Substitutions in a nanobody against a T cell receptor alpha variable domain

The target was T cell receptor alpha variable 2 from Cercopithecidae: KDQVFQPSTVASSEGAMVEIFCNHSVSNAYNFFWYLHFPGCAPRLLVKGSKPSQQGRYNMTYERFSSSLLILQVDTAVYYCLVGDTH

The starting nanobody, numbered sequentially rather than by an antibody scheme, was: QVQLVESGGGLVQPGGSLRLSCAASRSVSSFFYVGWYRQAPGKERESVASHFPGHSPEYADSVKGRFTISRDNAKNTVYLQMNSLKPEDTAVYYCTTLERFGEEPSWGQGTQVTVSS

Here is the predicted structure of the unmutated complex.
Amino acid sequence: KDQVFQPSTVASSEGAMVEIFCNHSVSNAYNFFWYLHFPGCAPRLLVKGSKPSQQGRYNMTYERFSSSLLILQVDTAVYYCLVGDTH
Amino acid sequence: QVQLVESGGGLVQPGGSLRLSCAASRSVSSFFYVGWYRQAPGKERESVASHFPGHSPEYADSVKGRFTISRDNAKNTVYLQMNSLKPEDTAVYYCTTLERFGEEPSWGQGTQVTVSS
Repeated sequence: KDQVFQPSTVASSEGAMVEIFCNHSVSNAYNFFWYLHFPGCAPRLLVKGSKPSQQGRYNMTYERFSSSLLILQVDTAVYYCLVGDTH
Repeated sequence: QVQLVESGGGLVQPGGSLRLSCAASRSVSSFFYVGWYRQAPGKERESVASHFPGHSPEYADSVKGRFTISRDNAKNTVYLQMNSLKPEDTAVYYCTTLERFGEEPSWGQGTQVTVSS
């Protein structure tokens, strides 16, 4: 049902633009949730939904079974992708 | 929102042990993230232990090997076992969680740990 996907840790080329991807095959999951986890901080949600979305320097693309997160001016952090259907 | 209540703090001598508990108002099996933070007087809050289910727990270098995070689904509780306590571990300790698909972490109100002779 609900699944957690961990894209590769994005090592900082400080200020670089990076795109990371999340693919899944869960037939009843329509929403993507992208989280940011900086070392030493609690994780937080960046963007979510079932359509392209933008929050600051984070741009999410949307396909039924795939999403990408375009990160402007990347920092060293771990990014997580979750899929599900939570309103 | 998830309610978190910490307990188990107190006064302990150097070298002693304490086990902190964090009781949750919702199932701990639904948490995407659990963590323990601490804040000493005059200092910024710092991460002590963190755990994403399915991964190894992570610890601050200053407590590695001495502190252990764990959880008990039957008791709906997250724990922090603190061994070989030092005066520098004196702080208010906070439990935090982020539910799967949650937007922001939930925080408890903290429990005081004092390590002194």

All structures, and all verdicts on whether binding rose, fell or held steady, were computed rather than measured.

We began with L98D in the binder's CDR3, where leucine lay against target Y35 and P43. The calculation strongly disfavored this mutant, and no reliable binding arrangement emerged. Aspartate probably paid a heavy price for bringing a charge between an aromatic ring and a proline.

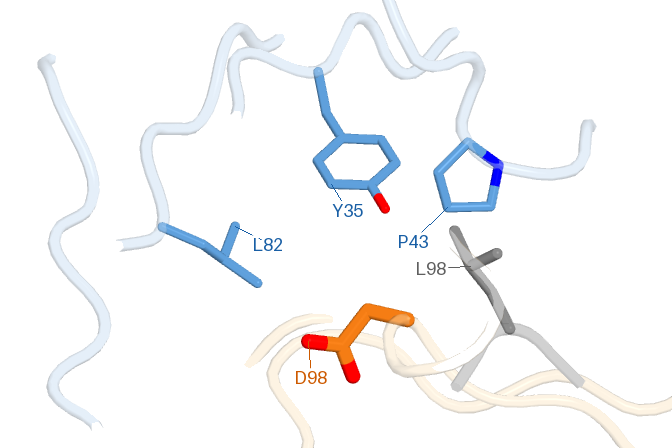
L98D near target Y35, P43 and L82, with the old side chain gray, the new one orange and target residues blue. The close-ups each come from a single predicted structure, whose polar contacts are dashed; the text goes by what most predictions agree on, which may be fewer bonds.

The next mutant combined F32Y, F101L and G102M. In CDR1, binder F32 touched target Y35, Y80 and L82. In CDR3, F101 contacted target F33, L82, V83, G84 and T86, and the backbones of F101 and G102 hydrogen-bonded to target Y35. The mutant came out far behind in the prediction and could not be placed with confidence. Losing the ring at 101 may have hurt, but the substitutions could not be separated.

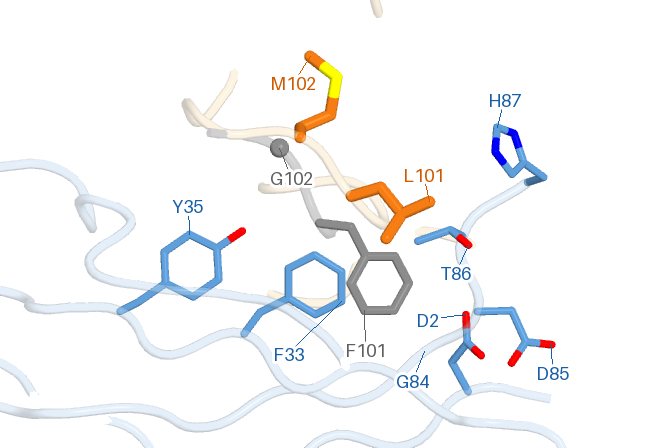
F101L and G102M, with target F33, Y35 and G84 to H87.

Y33Q and F101I replaced the binder's CDR1 tyrosine, which rested on target A42 and P43, and the phenylalanine beside target F33 and L82. This was a much poorer predicted binder, without a dependable pose. Both substitutions removed broad rings from largely nonpolar surfaces, and either could have been responsible.

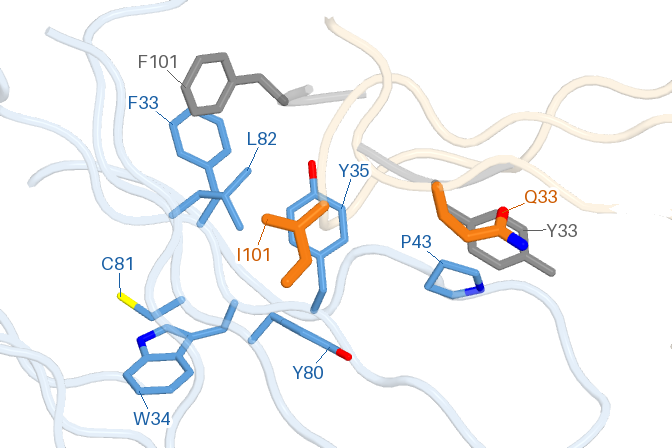
F101I and Y33Q laid onto the incumbent's pose, near target F33, Y35, P43 and L82.

Then came Y33L, H55F and P105G. Binder Y33 touched target A42 and P43, P105 in CDR3 touched A42, and H55 in CDR2 had no consistent partner. The prediction put the mutant far behind and left its position uncertain. Thinner packing around target A42 and a floppier CDR3 were both plausible causes.

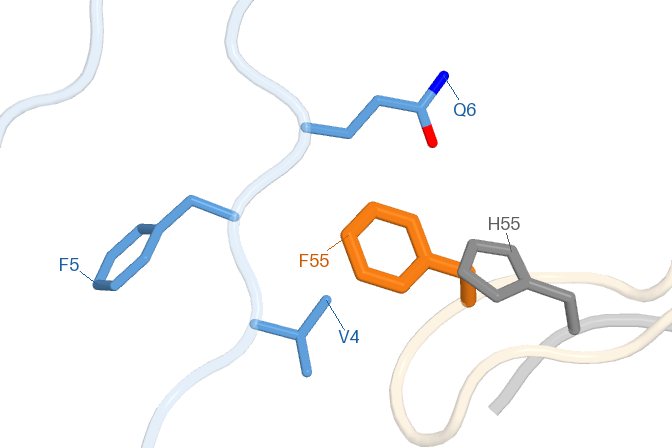
H55F beside target V4, F5 and Q6.

Y33K, G102I and E104M altered the binder's tyrosine on target A42 and P43, the glycine bonded to target Y35, and a CDR3 glutamate with no lasting contact. This combination was heavily disfavored by the calculation, with no trustworthy complex. Lysine may have suited the nonpolar patch badly, or branched isoleucine may have strained the loop.

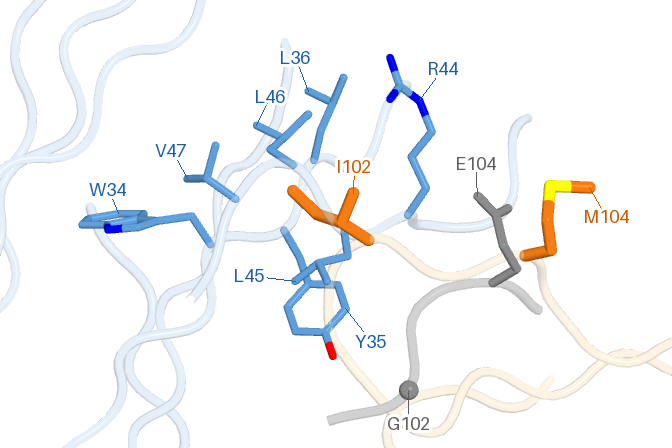
G102I and E104M laid onto the incumbent's pose, near target W34 to L36 and R44 to V47.

S50F and G102S changed a CDR2 serine that made no regular target contact and the glycine whose backbone bonded to target Y35. The mutant was a better predicted binder and became the incumbent. F50 now leaned on target H37, S102 kept the backbone bond, and the binder's framework Y37 gained packing against target A42. The new ring plausibly filled space that serine had left empty, although this pair alone could not establish that.

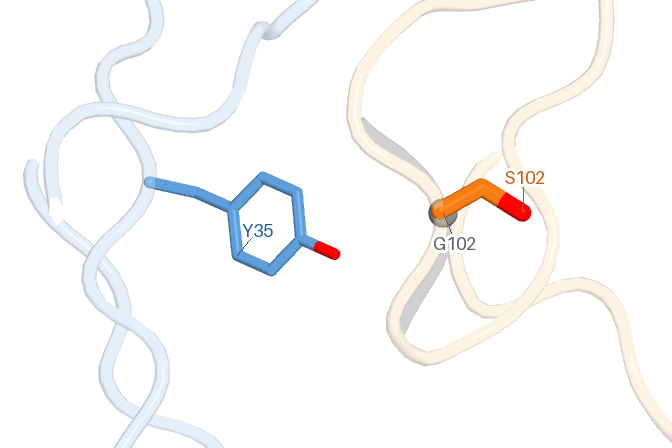
G102S beside target Y35.

On that background, Y33I and S102L replaced the binder's ring over target A42 and P43 and its serine bonded to target Y35. The mutant fell far behind in the prediction, and no convincing pose was found. Every replacement of binder Y33 had fared badly, as had every bulky residue at 102, but always alongside other substitutions.

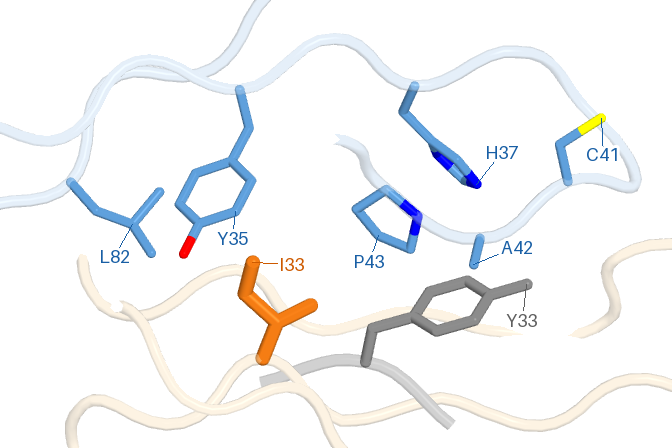
Y33I near target Y35, H37, A42 and P43.

F32Y was next paired with F101I. Binder F32 sat on target Y35, Y80 and L82, while F101 reached target D2, F33 and L82 to G84 and bonded through its backbone to Y35. The calculation strongly disfavored the pair and gave no secure placement. A hydroxyl at 32 might have crowded a snug site, and isoleucine might have covered less surface than phenylalanine.

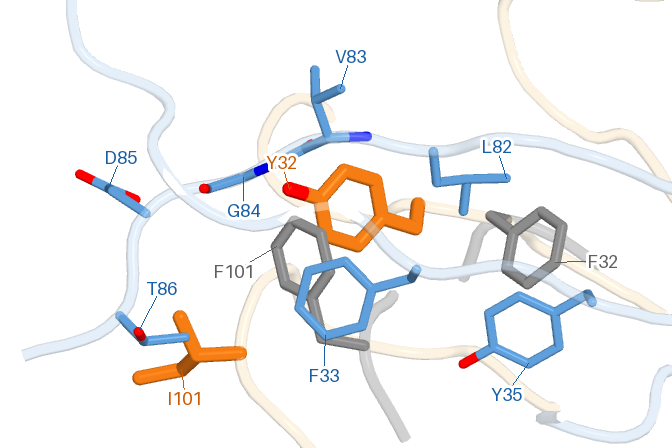
F32Y and F101I, with target F33, Y35 and L82 to T86.

F32Y with L98V changed binder residues that both touched target Y35, with F32 also on Y80 and L82, and L98 on P43. The result was a far poorer predicted binder whose pose remained unresolved. The added hydroxyl, the shorter side chain at 98, or both may have disturbed the packing around that target tyrosine.

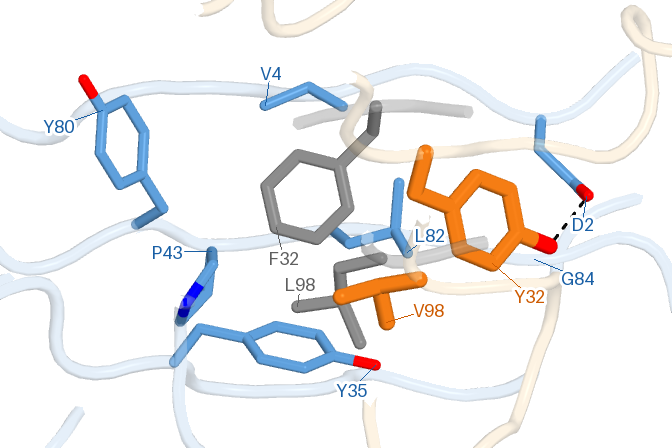
F32Y and L98V near target Y35, P43, Y80 and L82.

E99F replaced a CDR3 glutamate that only grazed target Y35. It came out behind in the prediction. The phenylalanine found no stable partner, binder Y37 and R100 lost their packing on target A42 and L82 respectively, and binder E103 lost its backbone hydrogen bond to target L45. The ring apparently unsettled its surroundings while contributing nothing itself.

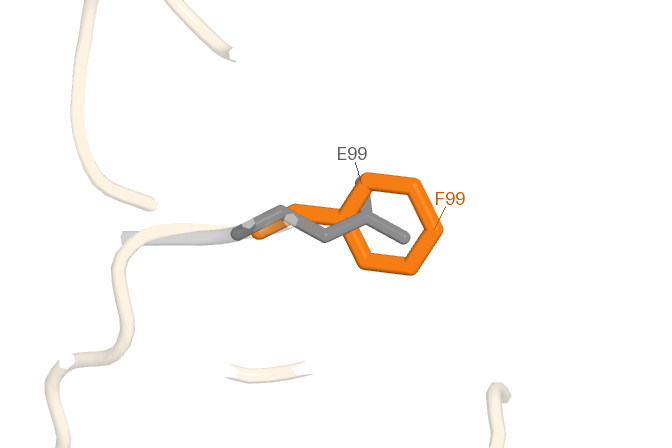
E99F, with no target residue close enough to be drawn.

H55L changed the CDR2 histidine, which in the incumbent brushed target Y80. Predicted binding was essentially unchanged, so the incumbent stayed. Leucine did pack against target P7, but that contact evidently offered too little to matter.

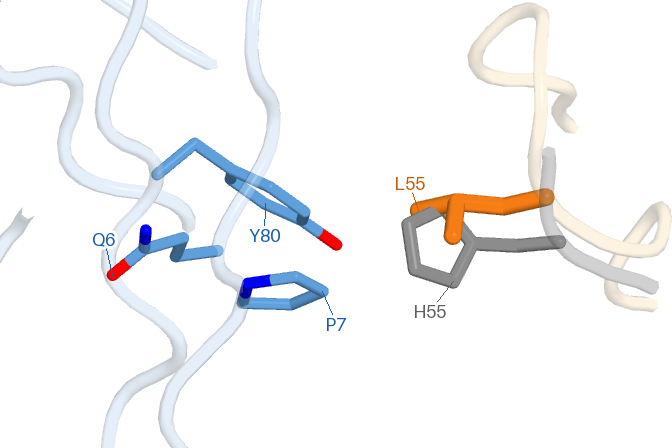
H55L near target Q6, P7 and Y80.

L98V and R100K altered the CDR3 leucine on target Y35 and P43 and the arginine on target L82. The mutant came out about level in the prediction and was not kept. V98 retained only P43, and K100 just skimmed target Y35. Binder F32 picked up target P43 and binder Y33 picked up target H37, perhaps offsetting the loss of binder Y37's packing on A42 and E103's backbone bond to L45. Valine was therefore tolerable here, which cast suspicion on F32Y in the earlier pairing.

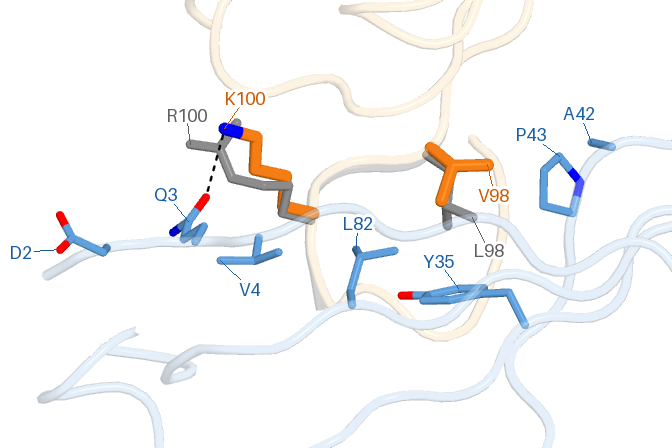
R100K and L98V near target V4, Y35, P43 and L82.

R100Y by itself replaced the binder arginine lying on target L82. The calculation favored it, and it became the incumbent. Tyrosine kept L82 and also reached target V4, so a flat ring probably suited these aliphatic side chains better than a flexible, charged one.

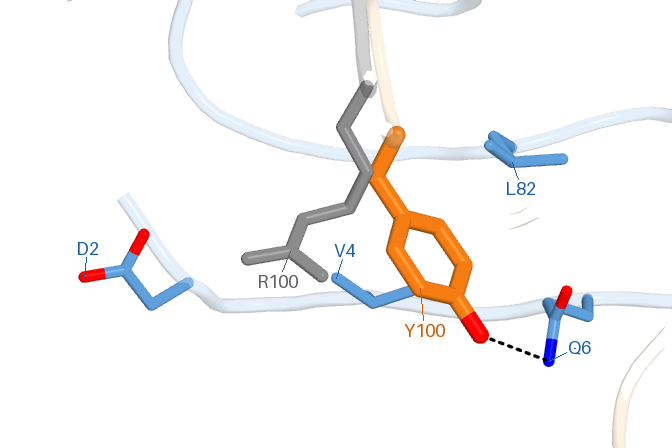
R100Y near target D2, V4, Q6 and L82.

S102G restored the binder's original glycine in place of the serine whose backbone bonded to target Y35. The prediction showed no real difference, and the incumbent kept serine. The bond survived, as expected for one that needs no side chain. This suggested that S50F had supplied the earlier gain.

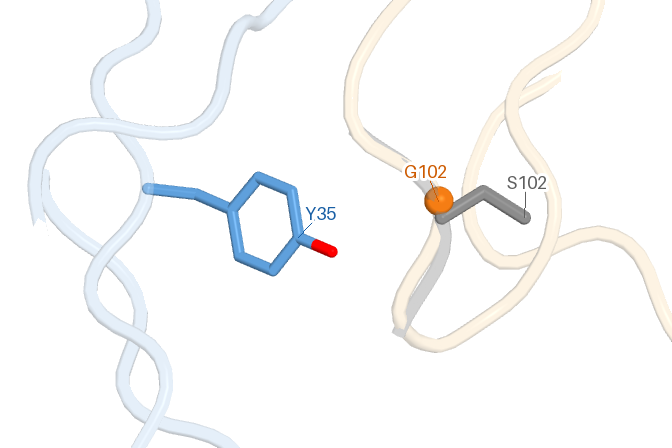
S102G beside target Y35.

F52L, L98N and F101I came together. Binder F52, in CDR2, touched target H37, P43 and Y80; L98 touched Y35 and P43; and F101 covered F33 and L82 to G84. This was a much poorer predicted binder, with no credible docking position. Removing rings and adding a polar amide probably eroded the nonpolar interface, though no single substitution could be blamed.

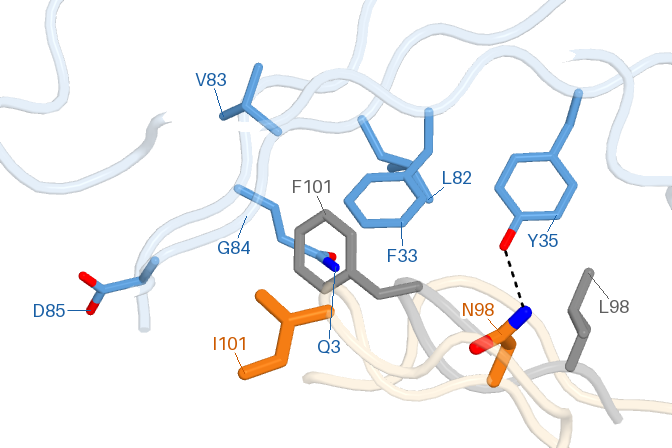
F101I and L98N, with target F33, Y35 and L82 to D85.

P53H and F101T replaced a CDR2 proline in glancing contact with target Q6 and the binder phenylalanine on target F33 and L82 to G84. The calculation placed this mutant far behind. The binder shifted, with H53 only grazing target L82 and T101 holding no consistent contact. Binder F32 lost target Y80, Y100 lost V4, and E103 lost its backbone bond to L45. Threonine was probably too small to anchor the loop, although histidine may have contributed.

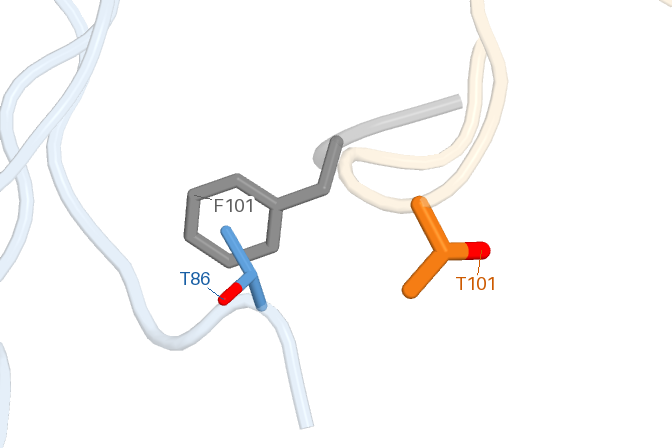
F101T near target T86, with the incumbent laid onto the mutant's pose.

P53G, H55F and S102G changed the binder's proline grazing target Q6, its histidine grazing target Y80, and its serine bonded to target Y35. The mutant came out ahead in the prediction and became the incumbent. F55 packed against target P7 and Y80, G53 had no steady partner, and G102 kept the backbone bond, while binder Y100 lost its packing on L82. S102G alone had been neutral, so the gain likely arose in CDR2. Phenylalanine bridged P7 and Y80 where leucine had packed only on P7, and glycine may have let it settle there. H55F had also appeared in a strongly disfavored mutant, so its value could depend on its companions.

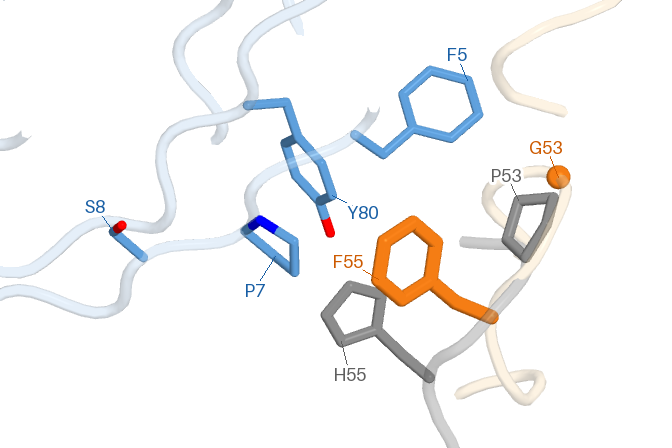
H55F and P53G near target F5, P7, S8 and Y80.

That mutant was the best overall, carrying S50F, P53G, H55F and R100Y. It was a far better predicted binder than the starting nanobody, although its modelled interface was only moderately confident.

Its sequence was: QVQLVESGGGLVQPGGSLRLSCAASRSVSSFFYVGWYRQAPGKERESVAFHFGGFSPEYADSVKGRFTISRDNAKNTVYLQMNSLKPEDTAVYYCTTLEYFGEEPSWGQGTQVTVSS

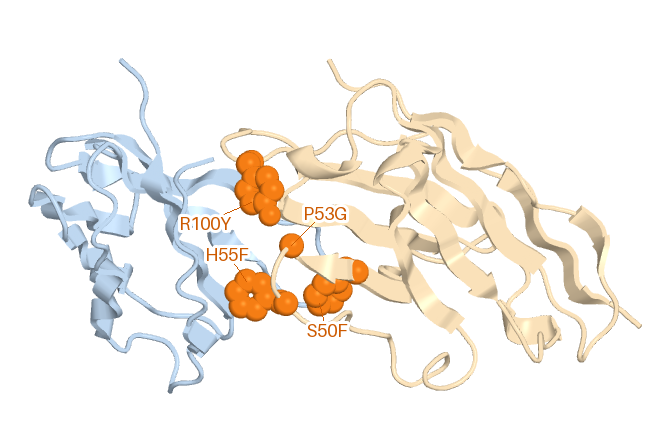
The final complex, with the target pale blue, the binder pale orange and side chains that differ from the start as orange spheres.

For this target, the predictions favored broad aromatic and nonpolar coverage. Binder F32 and L98 flanked target Y35, F101 covered target F33 and L82 to G84, and F52 spanned target H37, P43 and Y80. Binder Y33 and P105 rested on the target loop around A42, where framework S47 touched G40 and framework Y37 hydrogen-bonded to the backbone of C41 and A42. Binder E103 supplied a salt bridge to target K48, and a small residue at 102, glycine or serine, preserved the backbone bond to Y35.

The predicted gains came with added rings: phenylalanine at binder 50 against target H37, phenylalanine at 55 against P7 and Y80 together with glycine at 53, and tyrosine at 100, although its packing did not clearly persist in the final model. The calculations argued against aspartate at binder 98 and phenylalanine at 99, where the ring found no partner. Less directly, because these substitutions only came in combinations, they favored avoiding tyrosine at 32, bulk at 102, and loss of the rings at 33, 52 and 101.